# Editing a nanobody against PxpB

The starting design is a nanobody (VHH) modelled against bacterial PxpB, a subunit of 5-oxoprolinase, which it meets with all three CDR loops. Every structure and every effect on binding described here comes from a prediction model, and none from a laboratory measurement.

Target sequence: MPVFYNGDDLAYVAQYNGLTEEEVIHIHSAPEYRVYMIGFVPGFPYLGGMDSRIATARKEVPRLKIEAGAVGIAGQQTGVYPIATPGGWQIIGHTPLQLFDLKREKPSLLEVGDLVCFVPITYDEFVQLKAASYGH

Starting design: QVQLVESGGGLVQPGGSLRLSCVASGFTSTTYLVNWFRQAPGKEREFVAGVSQSLDLTYYADSVKGRFTVSRDDAKNTVYLQMNSLKPEDTGVYYCKRSDADSFAALWGQGTQVTVSS

In silico complex, binder last:
Amino acid sequence: MPVFYNGDDLAYVAQYNGLTEEEVIHIHSAPEYRVYMIGFVPGFPYLGGMDSRIATARKEVPRLKIEAGAVGIAGQQTGVYPIATPGGWQIIGHTPLQLFDLKREKPSLLEVGDLVCFVPITYDEFVQLKAASYGH
Amino acid sequence: QVQLVESGGGLVQPGGSLRLSCVASGFTSTTYLVNWFRQAPGKEREFVAGVSQSLDLTYYADSVKGRFTVSRDDAKNTVYLQMNSLKPEDTGVYYCKRSDADSFAALWGQGTQVTVSS
Repeated sequence: MPVFYNGDDLAYVAQYNGLTEEEVIHIHSAPEYRVYMIGFVPGFPYLGGMDSRIATARKEVPRLKIEAGAVGIAGQQTGVYPIATPGGWQIIGHTPLQLFDLKREKPSLLEVGDLVCFVPITYDEFVQLKAASYGH
Repeated sequence: QVQLVESGGGLVQPGGSLRLSCVASGFTSTTYLVNWFRQAPGKEREFVAGVSQSLDLTYYADSVKGRFTVSRDDAKNTVYLQMNSLKPEDTGVYYCKRSDADSFAALWGQGTQVTVSS
């Protein structure tokens, strides 16, 4: 899963844990994650296997809007917002992939038991992949 | 068909050097992450070193910093792990894992044995 690690909370997650932003990106992208639950909103994957060195408590005051594709950390968990919604997870990046689409035969891109690896990408790659994922 | 093959393992004395190769074939994406892992007998697989192609960044476990260097030769579709100043605790099976931007699951090589013993 491609991720542009541009999240507004990336610096906070790094500071909270005594790490650099590059170290957070490395620690987050190194594991092979397993989807252990899909819930909260349609297509939201809860991923098992996050390294505890980047664990960060959720925000006290949730954001009013988190964009679809936002990659977040809450406590010992990481996940991806499939649709725009309010939320308190620490946002470390964005994927250009469309995790939920009612037009697909399987509306959710991910299923329980799936394996997910994150691949860091540039802004230009994010724009290119997002155009391919959403059309036009 | 996609393949990922490690080579270059062997038996070496403490203080010696080895260079591992991770050769990729059949991949269509050039946006990738390659991580080296190792597993000693009776232990869990642990991260060693990695390279992000897009960010052009390398990173290392604390236990190997200054001794190991990861590099890539895109013309040969190969990622290398240069291992210097080898120690007995570096003994294990070394795996390369490749994740591509157009795929969810990673591909793993079958591994190459590294043994550091006098």

Residues are numbered sequentially along each chain, without an antibody numbering scheme. In the binder's CDR1, T31 hydrogen-bonds to target E125, and L33 rests against target S29 and P120. In CDR2, S54 also hydrogen-bonds to target E125, L55 covers target P120, and L57 meets target E22. Binder Y59 and the framework's F47 lie against H26 on a target helix. In CDR3, K97 hydrogen-bonds to the backbone of target A30, while S103 and F104 form backbone hydrogen bonds with target M1 and C117, respectively. The F104 ring sits among target M1, L97, L109 and L110. Each design below is made from the current lead and compared with it, beginning with this one.

1. S99R, in CDR3, makes predicted binding much weaker. The serine only grazes target C117 and V119, and with arginine the model finds no reliable placement for the binder. A long, charged side chain probably fits poorly against this nonpolar stretch of strand.

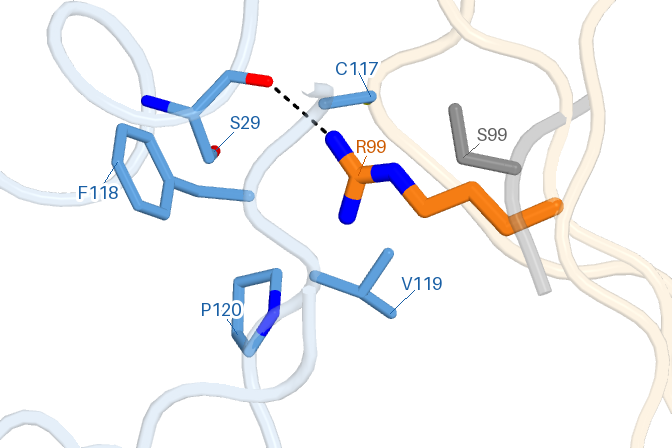
S99R near target C117, F118 and V119, with the old side chain in gray, the new one in orange and target residues in blue. Dashes in these pictures mark polar contacts in a single prediction; some don't hold up in repeat predictions, and the text doesn't count them.

2. Y32M/S54G, spanning CDR1 and CDR2, is strongly disfavored by the calculation. Y32 has only marginal contact with target V119, whereas S54 hydrogen-bonds to target E125. Glycine lacks the hydroxyl and may loosen the loop, but no dependable complex emerges, and the two effects cannot be separated.

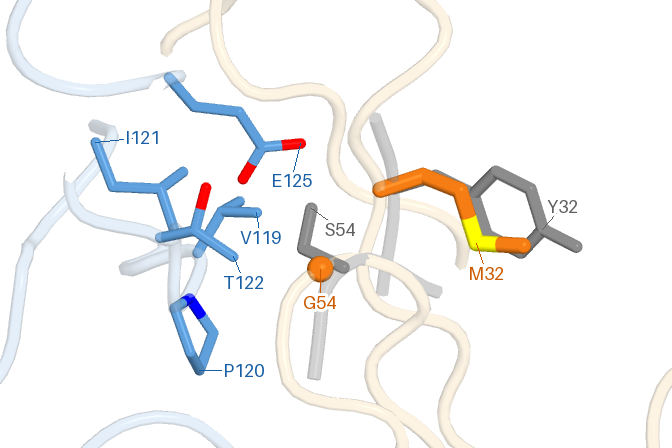
Y32M and S54G beside target V119, P120 and E125.

3. With L55W/S103V, in CDR2 and CDR3, computed binding goes down sharply. The binder's position becomes uncertain. S103 bonds to target M1 through its backbone, which valine could in principle preserve, so the bulky tryptophan at target P120 is a plausible cause.

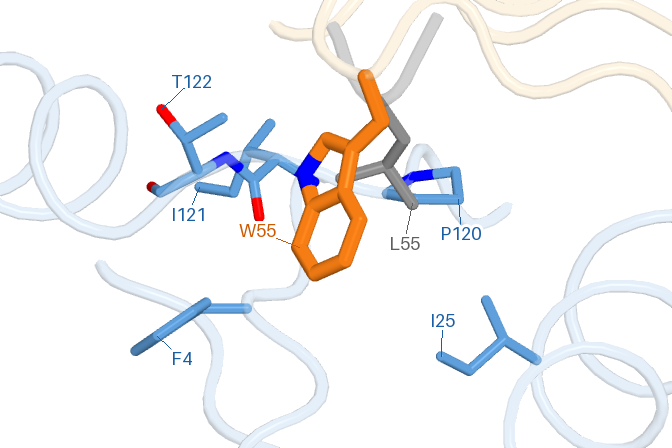
L55W with target F4, I25 and P120.

4. Y59Q, in CDR2, has a strongly negative predicted effect. Both tyrosine and glutamine lie against target H26, so the contacts alone do not explain the drop. A broad, rigid aromatic ring may cover this helix better than a flexible amide.

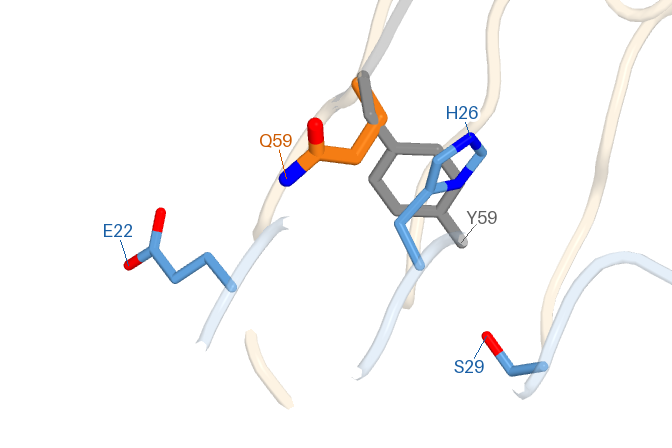
Y59Q beside target E22, H26 and S29.

5. The CDR2 pair S52H/S54R gives much weaker predicted binding. Where S52 only brushes target P120, histidine presses against it and hydrogen-bonds to its backbone. R54 replaces the serine's hydrogen bond to target E125 with a salt bridge and packing, and binder T31 and W108 gain contacts too. However, binder L55 loses its packing against target P120. The larger residues may displace a hydrophobic contact worth more than everything they add.

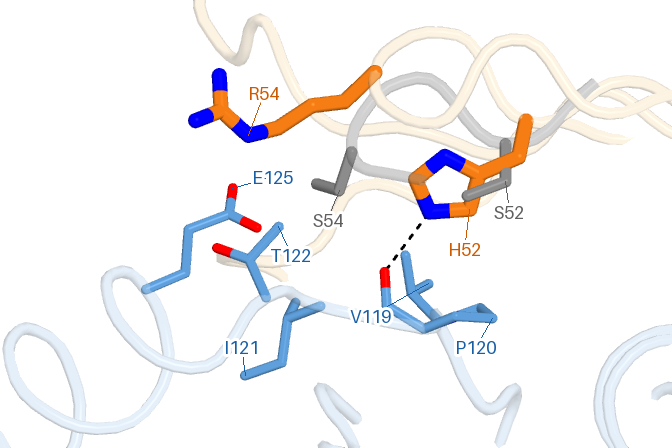
S52H and S54R around target P120, I121 and E125.

6. The calculation strongly disfavors Y32N/L55F, in CDR1 and CDR2. The edits replace a light touch on target V119 and the leucine against target P120, leaving no trustworthy pose. A flat ring may suit that proline less well than leucine, though the asparagine could also contribute.

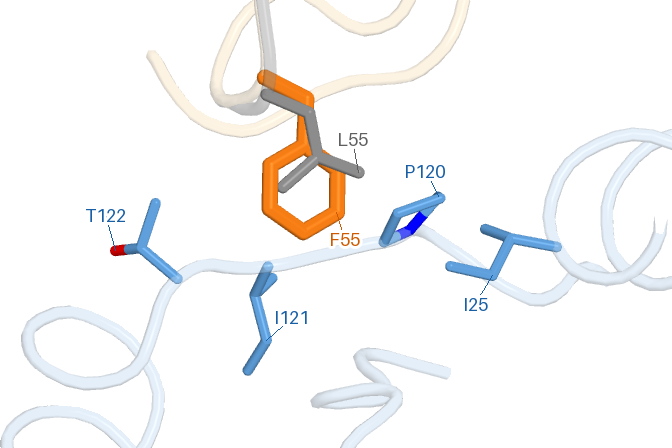
L55F near target I25, P120 and T122.

7. For L55W/Y59S, both in CDR2, the predicted effect is large and negative. The original side chains cover target P120 and H26, and the model cannot place the variant with confidence. Crowding at the first site and lost coverage at the second are both possible.

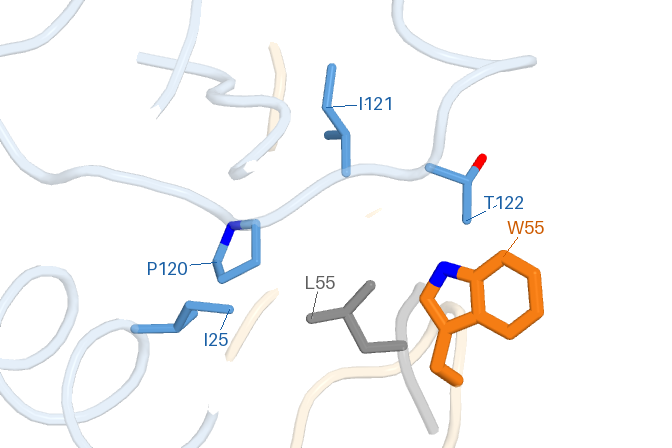
L55W near target I25 and P120, with the variant laid onto the earlier design's pose.

8. With L33S, in CDR1, computed binding goes down. Leucine spans target S29 and P120, while serine merely skims target F118 and V119. New contacts from binder N35 to target A30 and binder W108 to target E32 apparently do not repay the lost nonpolar packing.

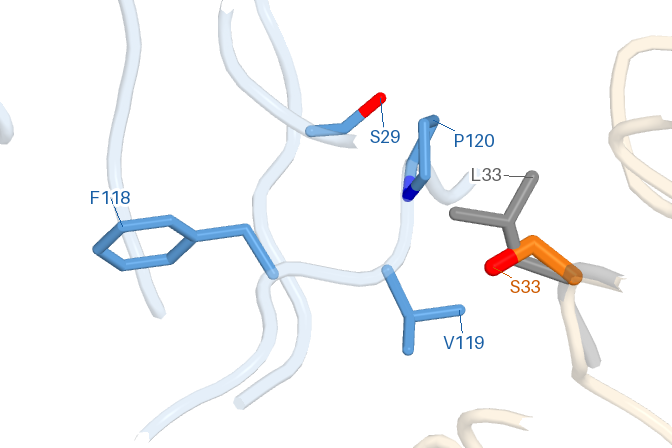
L33S among target S29, F118, V119 and P120.

9. L55W alone makes predicted binding much weaker. With this CDR2 leucine gone from target P120, the binder again has no reliable pose. Tryptophan is therefore enough to produce a drop like those in designs 3 and 7, probably through its bulk, although that does not show their other edits to be harmless.

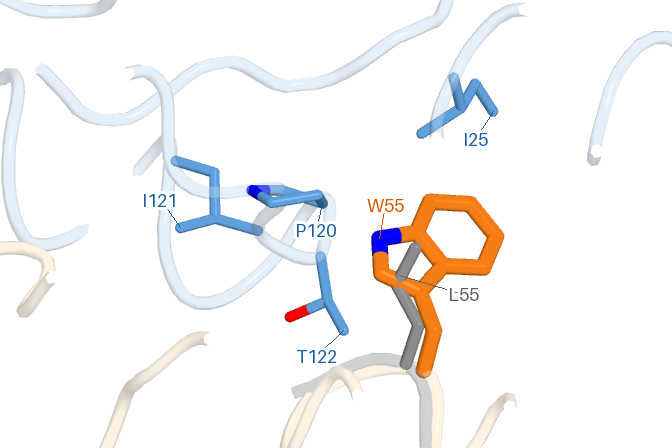
L55W beside target I25, P120 and I121.

10. T31I/A105G, in CDR1 and CDR3, is favored by the calculation and becomes the current lead. Position 31 trades a hydrogen bond to target E125 for packing against it, plausibly along the glutamate's nonpolar stem. G105 keeps alanine's faint contact with target L115 and also grazes target C117, while binder S54 gains packing against target I121. Either edit, or both, could supply the gain.

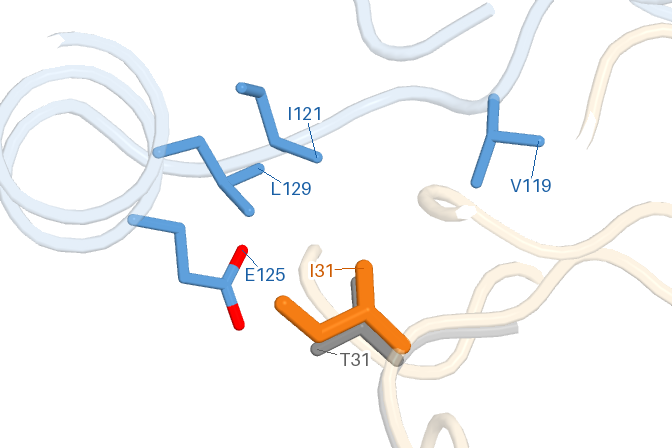
T31I with target V119, I121, E125 and L129.

11. L55T, in CDR2, sends computed binding far down. Threonine hardly reaches target P120, and binder S54 exchanges its packing against target I121 for a hydrogen bond to the backbone of target T122. Together with the aromatic variants, this suggests that the site needs leucine's particular size and nonpolar shape.

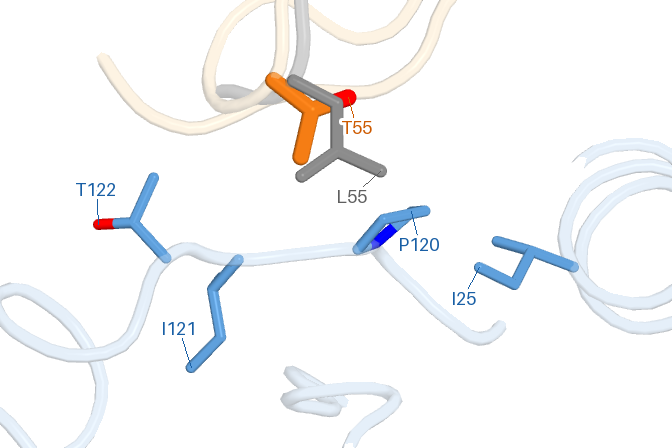
L55T near target P120, I121 and T122.

12. The predicted effect of K97I/G105D, both in CDR3, is strongly negative. No convincing complex remains. Isoleucine cannot make lysine's hydrogen bond to the backbone of target A30, and aspartate brings a charge where glycine skims target L115 and C117. Either change could be costly.

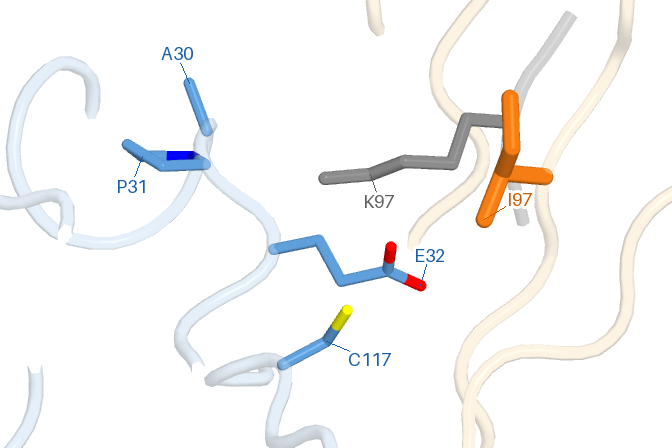
K97I beside target A30, P31, E32 and C117.

13. F104E, in CDR3, is heavily disfavored by the calculation. Phenylalanine occupies the hydrophobic patch of target M1, L97, L109 and L110, and with glutamate the pose becomes uncertain. Burying a carboxylate there would likely cost hydration while giving up nonpolar contact.

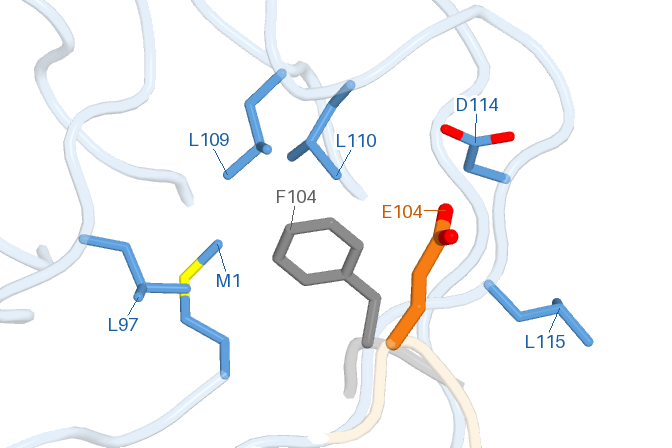
F104E among target M1, L97, L109 and L110.

14. With A101R/G105M, also in CDR3, predicted binding is much weaker. A101 lightly touches target P2, V119 and L129, as G105 does target L115 and C117. The variant cannot be placed reliably, which suggests that a lightly touching residue need not have room to grow, though neither edit is tested alone.

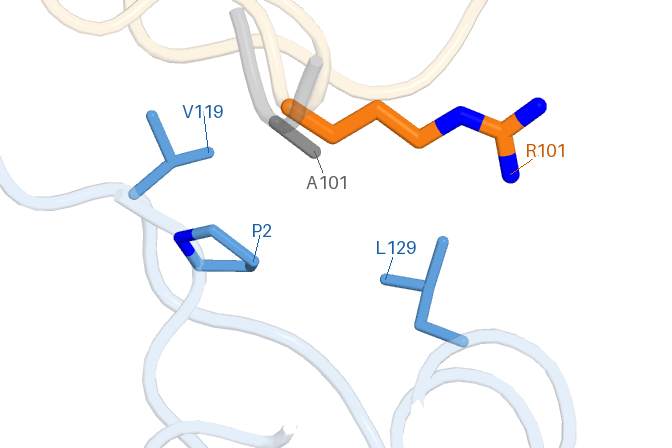
A101R near target P2, V119 and L129.

15. F104L, in CDR3, makes computed binding go up and is carried into the current lead. Leucine keeps the packing against target M1, L109 and L110 and the backbone hydrogen bond with target C117. Its packing no longer includes target L97, and binder S54 loses its packing against target I121, but framework W108 gains a hydrogen bond to target E32. The patch appears to want a hydrophobic group, and a smaller one may let the binder settle better.

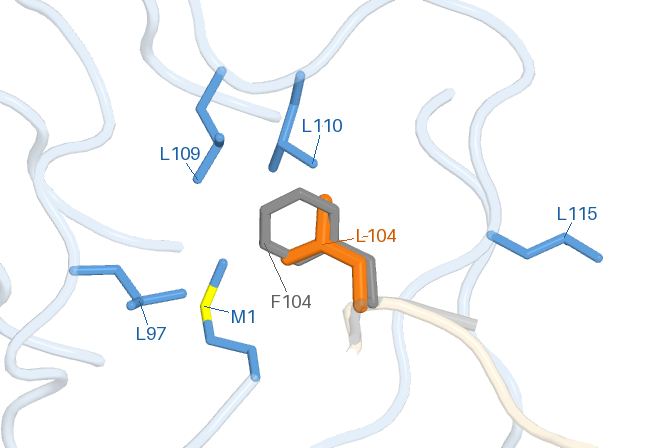
F104L among target M1, L97, L109 and L110.

16. L57S/S99A, in CDR2 and CDR3, has a positive predicted effect, and both edits join the current lead. Position 57 gives up packing against target E22 for a hydrogen bond to target H26. A99, like serine, just brushes target C117 and V119. Binder F47 shifts from target H26 to A30, binder N35 also meets that alanine, and binder S54 regains target I121. A hydroxyl may suit the polar helix face and a methyl the nonpolar strand, but their shares are unknown.

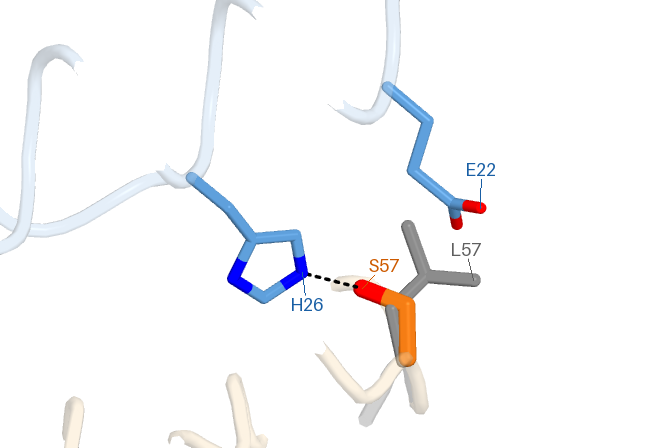
L57S beside target E22 and H26.

17. The CDR1 pair I31V/Y32R gives weaker predicted binding. Valine still lies against target E125, and arginine, like tyrosine, only grazes target V119. Binder N35 loses its packing against target A30, which may indicate a small shift of the loop, but the contacts do not show which edit is responsible.

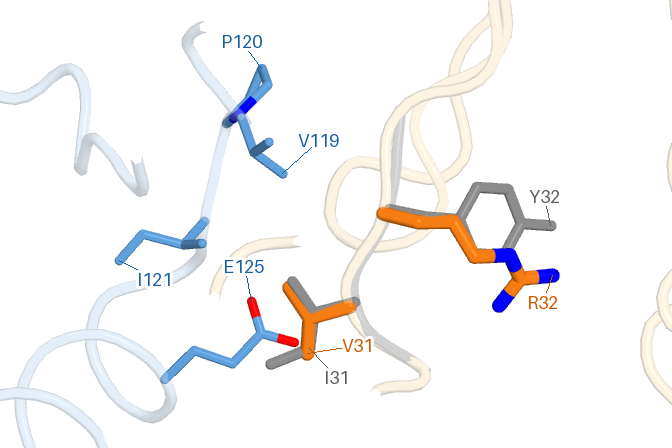
I31V and Y32R near target V119, I121 and E125.

The best design overall is design 16, which carries T31I/L57S/S99A/F104L/A105G. Its predicted binding is much stronger than that of the starting design, and its interface is modelled with confidence.

Final design: QVQLVESGGGLVQPGGSLRLSCVASGFTSTIYLVNWFRQAPGKEREFVAGVSQSLDSTYYADSVKGRFTVSRDDAKNTVYLQMNSLKPEDTGVYYCKRADADSLGALWGQGTQVTVSS

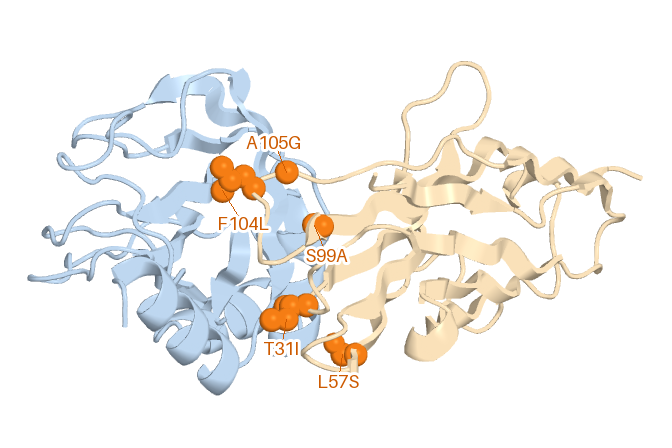
The final complex, with the target in pale blue, the binder in pale orange and the side chains that differ from the start as orange spheres.

The predictions favor a binder that covers this target's nonpolar sites with medium-sized aliphatic side chains: L33 and L55 around target P120, and L104 against target M1, L109 and L110. At target E125, they favor a design combining packing from I31 with a hydrogen bond from S54. Along the helix bearing target H26, the preferred arrangement is a small hydrogen-bonding S57 beside an aromatic Y59, which in the final model lies against target E23, H26 and I27 and hydrogen-bonds to target R53. CDR3 is held by backbone hydrogen bonds to target M1 and C117 and by the bond from K97 to the backbone of target A30.

The calculation also favors keeping binder positions 99, 101 and 105 small, although the evidence at 101 and 105, as at 31, 54, 57 and 97, comes only from paired edits. It disfavors aromatic or short polar residues at 55, serine at 33, loss of the ring at 59, arginine at 99 and glutamate at 104. Added hydrogen bonds or salt bridges are not predicted to compensate when leucine packing around target P120 is lost.